# Side-chain edits in a minibinder against a Phytophthora RxLR effector

The target was an RxLR effector protein from Phytophthora, or possibly one domain of it. The binding site was largely helical, with a short loop, and offered aromatic and aliphatic side chains alongside polar groups.

Target sequence: MGAATTRLLRTTAINYDDDEERLAGFDTITKLVKSGKEKYKESKQLKSWLKDKQSADEVFGLLKLDDGVGNVLTKEKVKVWASYVSKFNKKYQNDRVYMIDMLVARYGDDGVSMMIEAAKRDPVAKKLADKLQTDQFRGWIRSEKSADDVFKILKLDDPANIANSNMNAWLKYLDVFNHRFRDKATNMLDTFTRVYGGEKELAKMLVAAQKVPATKLQAEELQAALFTKWFKNGWQTKDVMTQVLKLDKTNWAISPDAVILTHYNKFYKNQVIRNDIQ

Starting minibinder, 71 residues: MRELSPEARRFLREARAFFRGIRDAEDAARALKRFFREHPEFDSPERLMWRQGFVERFGEDAYWRLVDEED

This is the structural model for those sequences.
């Protein structure tokens, strides 16, 4: 009587679940007493949801990761969710799901990329963020997304976004793309030029973006790159007027686009002074 | 030039009259730069027409040399 009850109580008290998750939870108990109790309850909850074949999306909601507050990737429970997805995919190999696809469905590629870039600055979240970025880039490579495609997917075709952290994400993708598809290799200036509709439209956008504090420095750097290209072509201000703006002596002064000539003329004078000093 | 509104034509007439009364391009450039500070919107009809009036009177080389230096 007492021996059978004691064995049952010992088994219940120290017996974790019968599966691999119980064995992992057992290994964790040797680390921290308080953390071990919470890990045991968590392991039980995950096993219950797994038995019920709860989708990754349902478990995301059950973990309250969809509360709309802060960056989901920095929440403690995101690692519980990642563990569930891993176990789900091991148990239901014909119904595999990918965390990146679920996150993109909820937040869009641009939203997920912004969350990833922010999470890389959190030491706790950095490993998950790096993995998710790798998965996102692999998905784009597999779909043969060009540098221009990803630039638009990340909403960098909106001037308000040209200085946000998705620019960093796009530059990382550009490096991967250029190595993978060498015959289609491109650069930042050429991508901006194509996406914004040519050098005239790009130059107009860059003047406007310089008036906004958040985009000013990035717009100045891009403008300098564009103007350096024109200067190396041997273009004086009058050449930009005719070649880029399609204006002439009779109509340039009344054009609001002449502000580009004002900016280029200042740039050109500074380049000439610099060369004369040398 | 074919799309000048009646308002823009009035501003151009005013600019032409103003610059006609100034002989020295440097004095005219200082006046134009003062006018631009009062009209900071770079595509306003006033600003465009006064630039045109200056260029008509003194030429585009004078504009680039004397007016554009502060921007």

Binder helices 3 and 4 made most of the contacts, centred on target Trp252 through Pro256. All structures and outcomes here came from computation, not experiment. Each candidate was made from the parent, the best design at that point, and compared with it.

## V55W

Binder Val55, in helix 3, rested against target Trp252 and Ala253. The predicted effect of tryptophan was negative, and the edit was dropped. No reliable pose emerged, although an indole may simply be too large for this space.

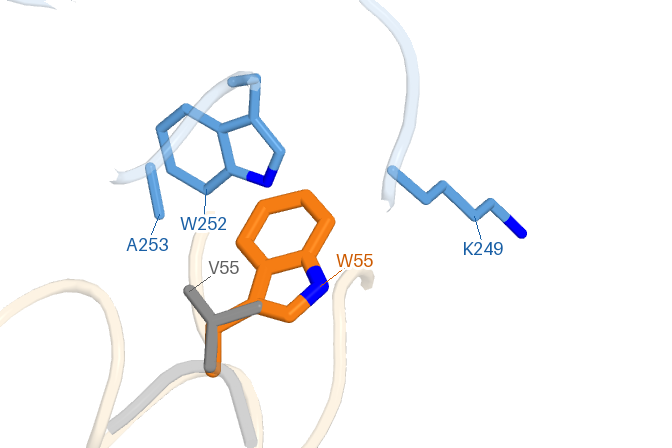
V55W near target Lys249, Trp252 and Ala253, with the old side chain gray, the new one orange and target residues blue. Each close-up shows one of several predicted models, with close polar atoms joined by dashes; the text counts only contacts that most of the models share.

## F42E and D68E

In the binder's loops, Phe42 touched target Lys211 and Val259, while Asp68 hydrogen-bonded to target Thr262 and Asn265. With glutamate at both positions, the modelled interaction got stronger, and this candidate became the parent. Glu42 only grazed Val259, and Glu68 touched Thr262 without either hydrogen bond. These contacts did not explain the gain or assign it to either edit.

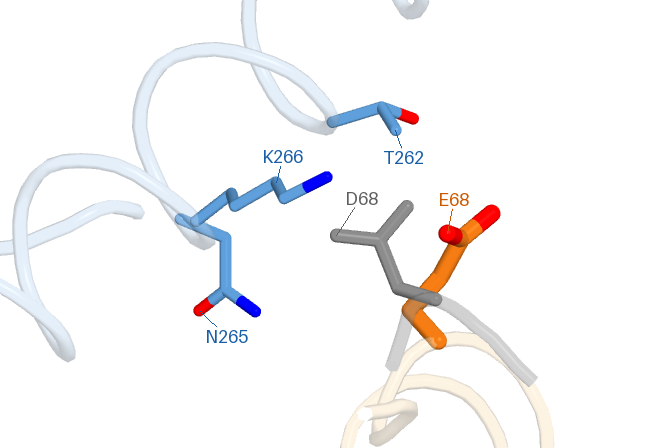
D68E with target Thr262, Asn265 and Lys266.

## W64F

Binder Trp64, in helix 4, lay among target Thr237, Trp252, Leu261, Thr262 and Asn265. Phenylalanine was predicted to be damaging and was not kept. The smaller ring lost Thr262, although its backbone hydrogen-bonded to target Lys269 and binder Glu60 reached target Lys249. Reduced packing may have mattered in this parent.

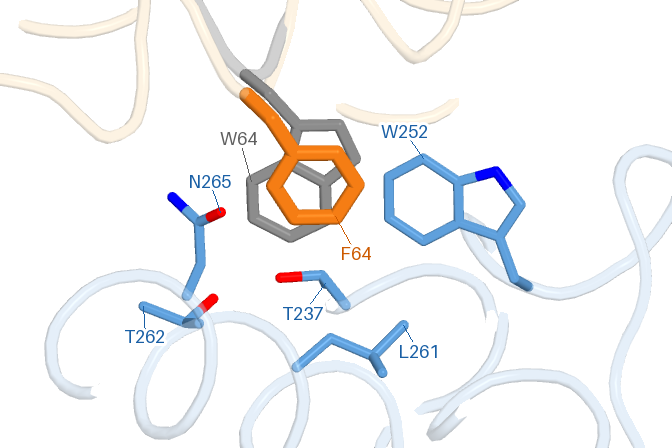
W64F among target Thr237, Trp252, Leu261, Thr262 and Asn265.

## M49G and Q52L

In binder helix 3, Met49 touched target Ile254, and Gln52 touched both Ala253 and Ile254. Together the edits had a strongly negative predicted effect, so the parent stayed. The candidate could not be placed with confidence. Glycine may have destabilized the helix, or leucine removed a useful polar group.

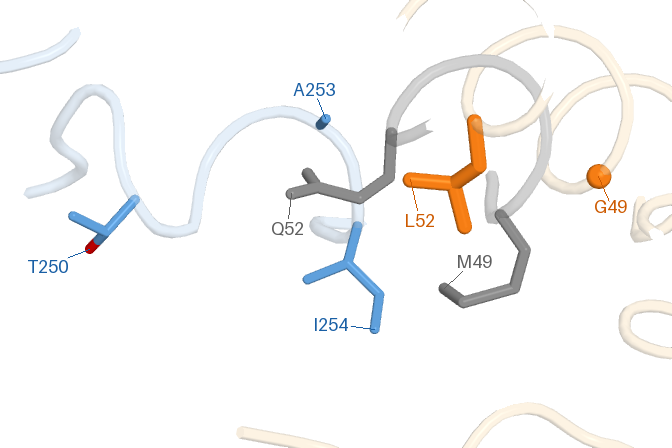
Q52L and M49G near target Thr250, Ala253 and Ile254.

## L48R

Binder Leu48, in helix 3, lay along target Ile254, Ser255 and Pro256. Arginine was predicted to be advantageous and was carried forward. It still touched Ile254 and Pro256 and hydrogen-bonded to the Ile254 backbone, while binder Glu42 gained a hydrogen bond to target His263. A long chain with a polar tip plausibly suited this mix of nonpolar surface and exposed backbone.

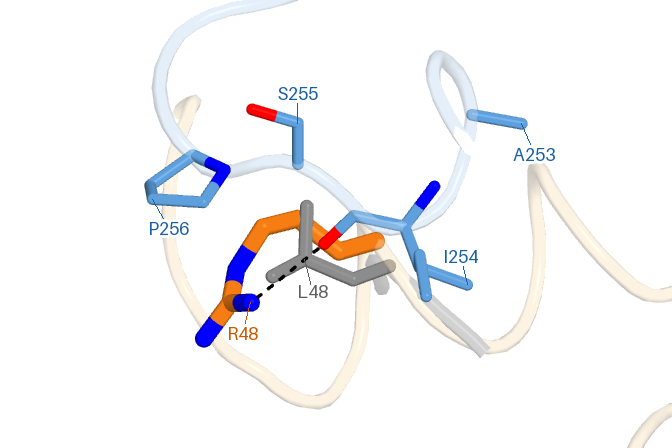
L48R beside target Ala253, Ile254, Ser255 and Pro256.

## D43T and E60K

Binder loop residue Asp43 formed a salt bridge with target Lys211 and touched Pro256, while Glu60, in binder helix 4, hydrogen-bonded to target Trp252. The modelled interaction got much weaker, and both edits were discarded. Thr43 and Lys60 still touched Pro256 and Trp252, respectively, but both polar links vanished. Binder Glu42 also lost its bond to target His263, and binder Trp64 lost target Thr237 and Lys269. Shifting the charge toward positive near target lysines may have been responsible.

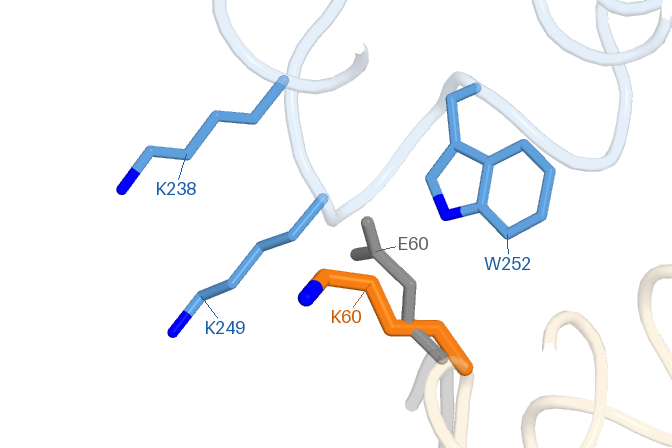
E60K with target Lys238, Lys249 and Trp252.

## E60A

Binder Glu60, which touched and hydrogen-bonded to target Trp252, was next changed alone. Alanine was predicted to be tolerated, leaving the parent in place. Ala60 met Trp252 without the hydrogen bond, suggesting that this bond was dispensable and that its loss did not explain the previous result.

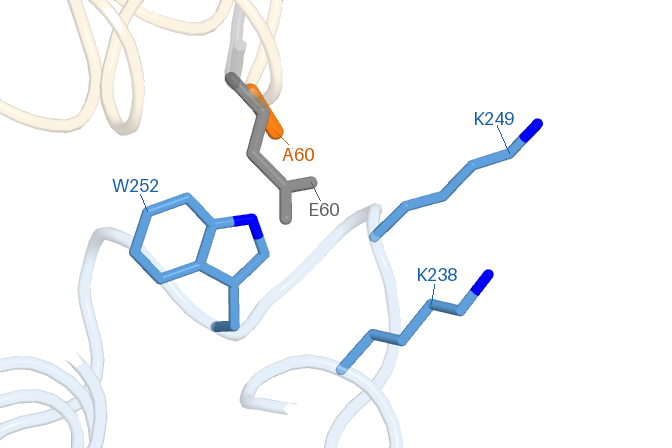
E60A with target Lys238, Lys249 and Trp252.

## E42L and E60D

Binder Glu42 touched target Val259 and hydrogen-bonded to His263, while binder Glu60 bonded to target Trp252. The pair's predicted effect was negative, and neither edit was retained. Asp60 preserved its bond, whereas Leu42 kept only Val259, and the backbone of binder Trp64 lost target Lys269. The missing His263 bond was a plausible cause, though the edits were not separated.

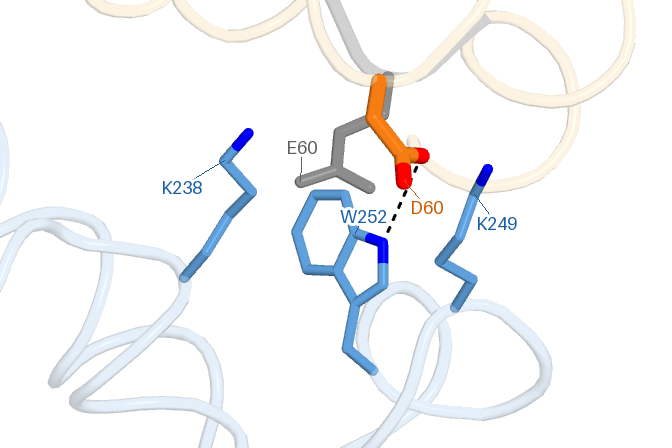
E60D with target Lys238, Lys249 and Trp252.

## M49A

Binder Met49 leaned against target Ile254. Trimming it to alanine had a positive predicted effect and gave a new parent. Ala49 scarcely reached Ile254, but binder Gln52 now hydrogen-bonded to that residue's backbone in place of Arg48. Binder Val55 and Glu42 gained packing against target Ala253 and His263, respectively, while binder Glu68 left target Thr262. Alanine may have let its neighbours settle closer while supporting the helix better than glycine.

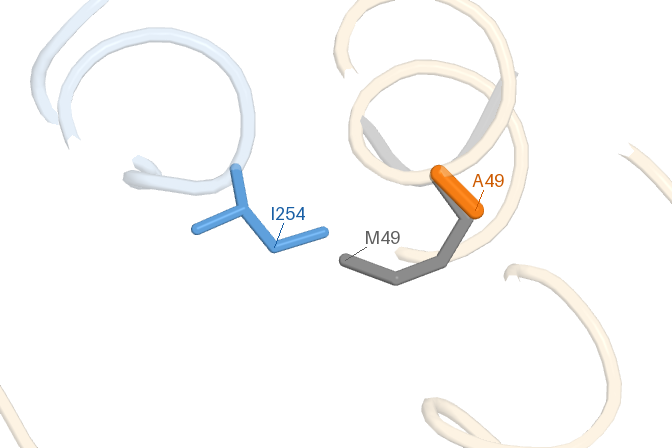
M49A beside target Ile254.

## R48K

In this parent, binder Arg48 spanned target Ile254, Ser255 and Pro256. Lysine made the modelled interaction much weaker and was rejected. It touched only Ile254, and binder Arg51 lost its hydrogen bond to the Ser255 backbone. A new salt bridge from binder Glu41 to target Lys211 did not compensate. Arginine's reach and flat guanidinium probably mattered more than charge alone.

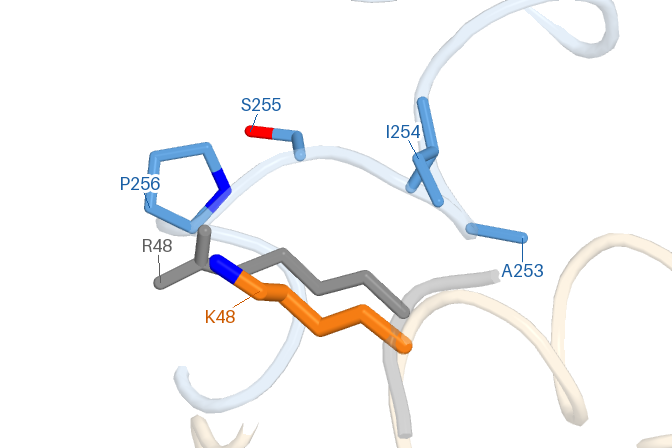
R48K beside target Ala253, Ile254, Ser255 and Pro256.

## W64F with Arg48 and Ala49

Binder Trp64 still contacted target Thr237, Trp252, Leu261, Thr262 and Asn265, with its backbone now bonded to target Lys269. Here the predicted effect of phenylalanine was neutral, and the parent was retained. Phe64 gave up only Thr262, which binder Glu68 picked up. The cost of a smaller ring apparently depended on the surrounding sequence.

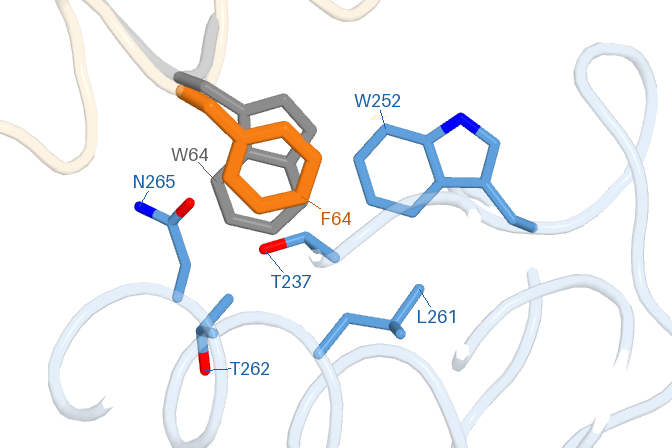
W64F among target Thr237, Trp252, Leu261, Thr262 and Asn265.

## M1W

Met1, in the binder's N-terminal loop, only brushed target Asn251. The modelled interaction was essentially unchanged by tryptophan, which was not adopted. Trp1 found no consistent partner, suggesting that this position contributed little.

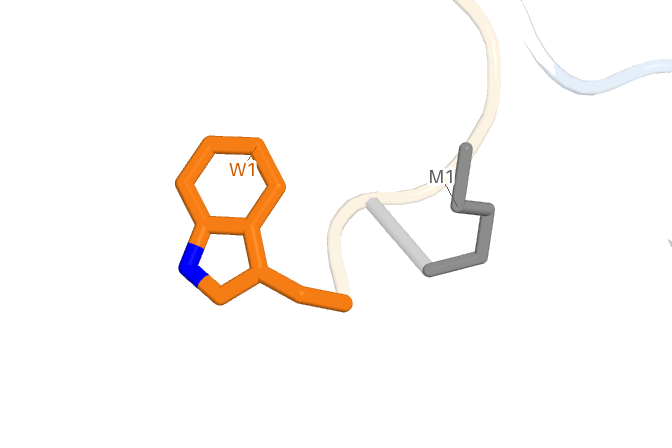
M1W, with the old binder overlaid on the new pose and no target residue near enough to draw.

## E42F

Binder Glu42 lay against target Val259 and His263 and hydrogen-bonded to the histidine. Restoring the starting phenylalanine was predicted to be severely damaging, so glutamate stayed. Phe42 touched both residues but could not form the bond, and binder Trp64 lost its backbone link to target Lys269. This single edit supported the inference that His263 favored a polar partner.

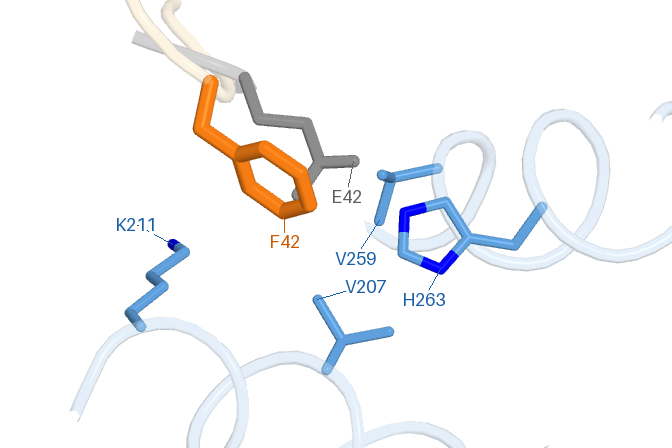
E42F near target Val207, Lys211, Val259 and His263.

## Q52R and Y63M

Binder Gln52 touched target Ala253 and Ile254 and bonded to the latter's backbone, while Tyr63, in binder helix 4, rested on target Trp252. The predicted effect was strongly negative, and the parent stood. No dependable pose was obtained. Crowding by arginine or loss of aromatic packing could each have contributed.

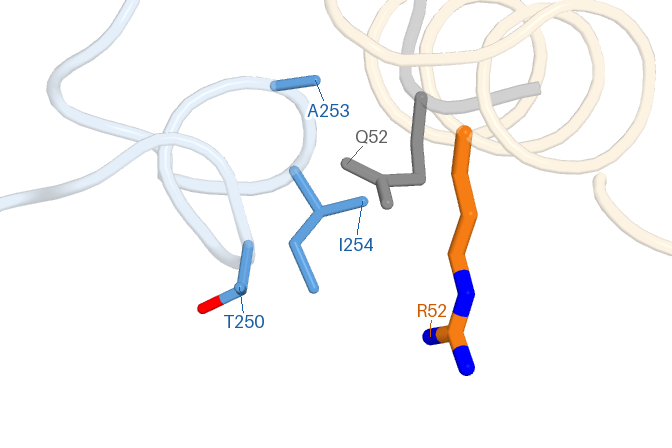
Q52R near target Thr250, Ala253 and Ile254.

## The design with F42E, L48R, M49A and D68E

The best design carried these four edits. Its interface was confidently modelled, and its predicted interaction was far stronger than that of the start.

Final sequence: MRELSPEARRFLREARAFFRGIRDAEDAARALKRFFREHPEEDSPERRAWRQGFVERFGEDAYWRLVEEED

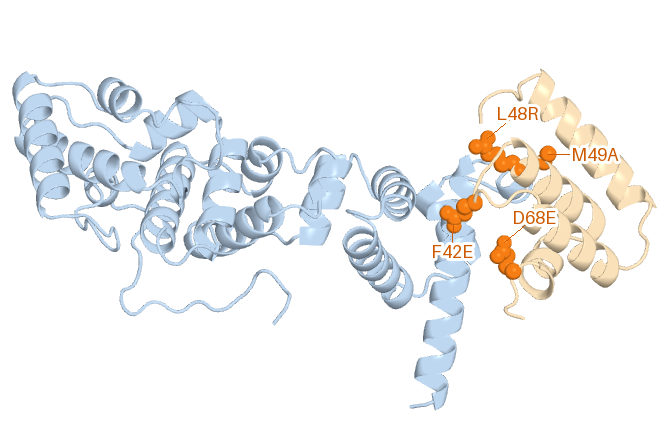
The final complex, with the target pale blue, the binder pale orange and side chains differing from the start as orange spheres.

The predictions favored a binder that covered target Trp252 through Pro256 with both packing and backbone hydrogen bonds. In binder helix 3, this meant arginine at position 48, alanine at 49 and compact Val55, with Arg51 and Gln52 bonding to the target backbone. In helix 4, aromatic Tyr63 and Trp64 met target Trp252, and tryptophan was the safer choice at 64. Binder position 42 favored glutamate facing target His263, whereas position 60 tolerated alanine and position 1 tryptophan.

The predictions argued against a bulky ring at binder position 55, lysine at 48 and phenylalanine at 42. They also disfavored M49G with Q52L, D43T with E60K, E42L with E60D, and Q52R with Y63M, though only as pairs.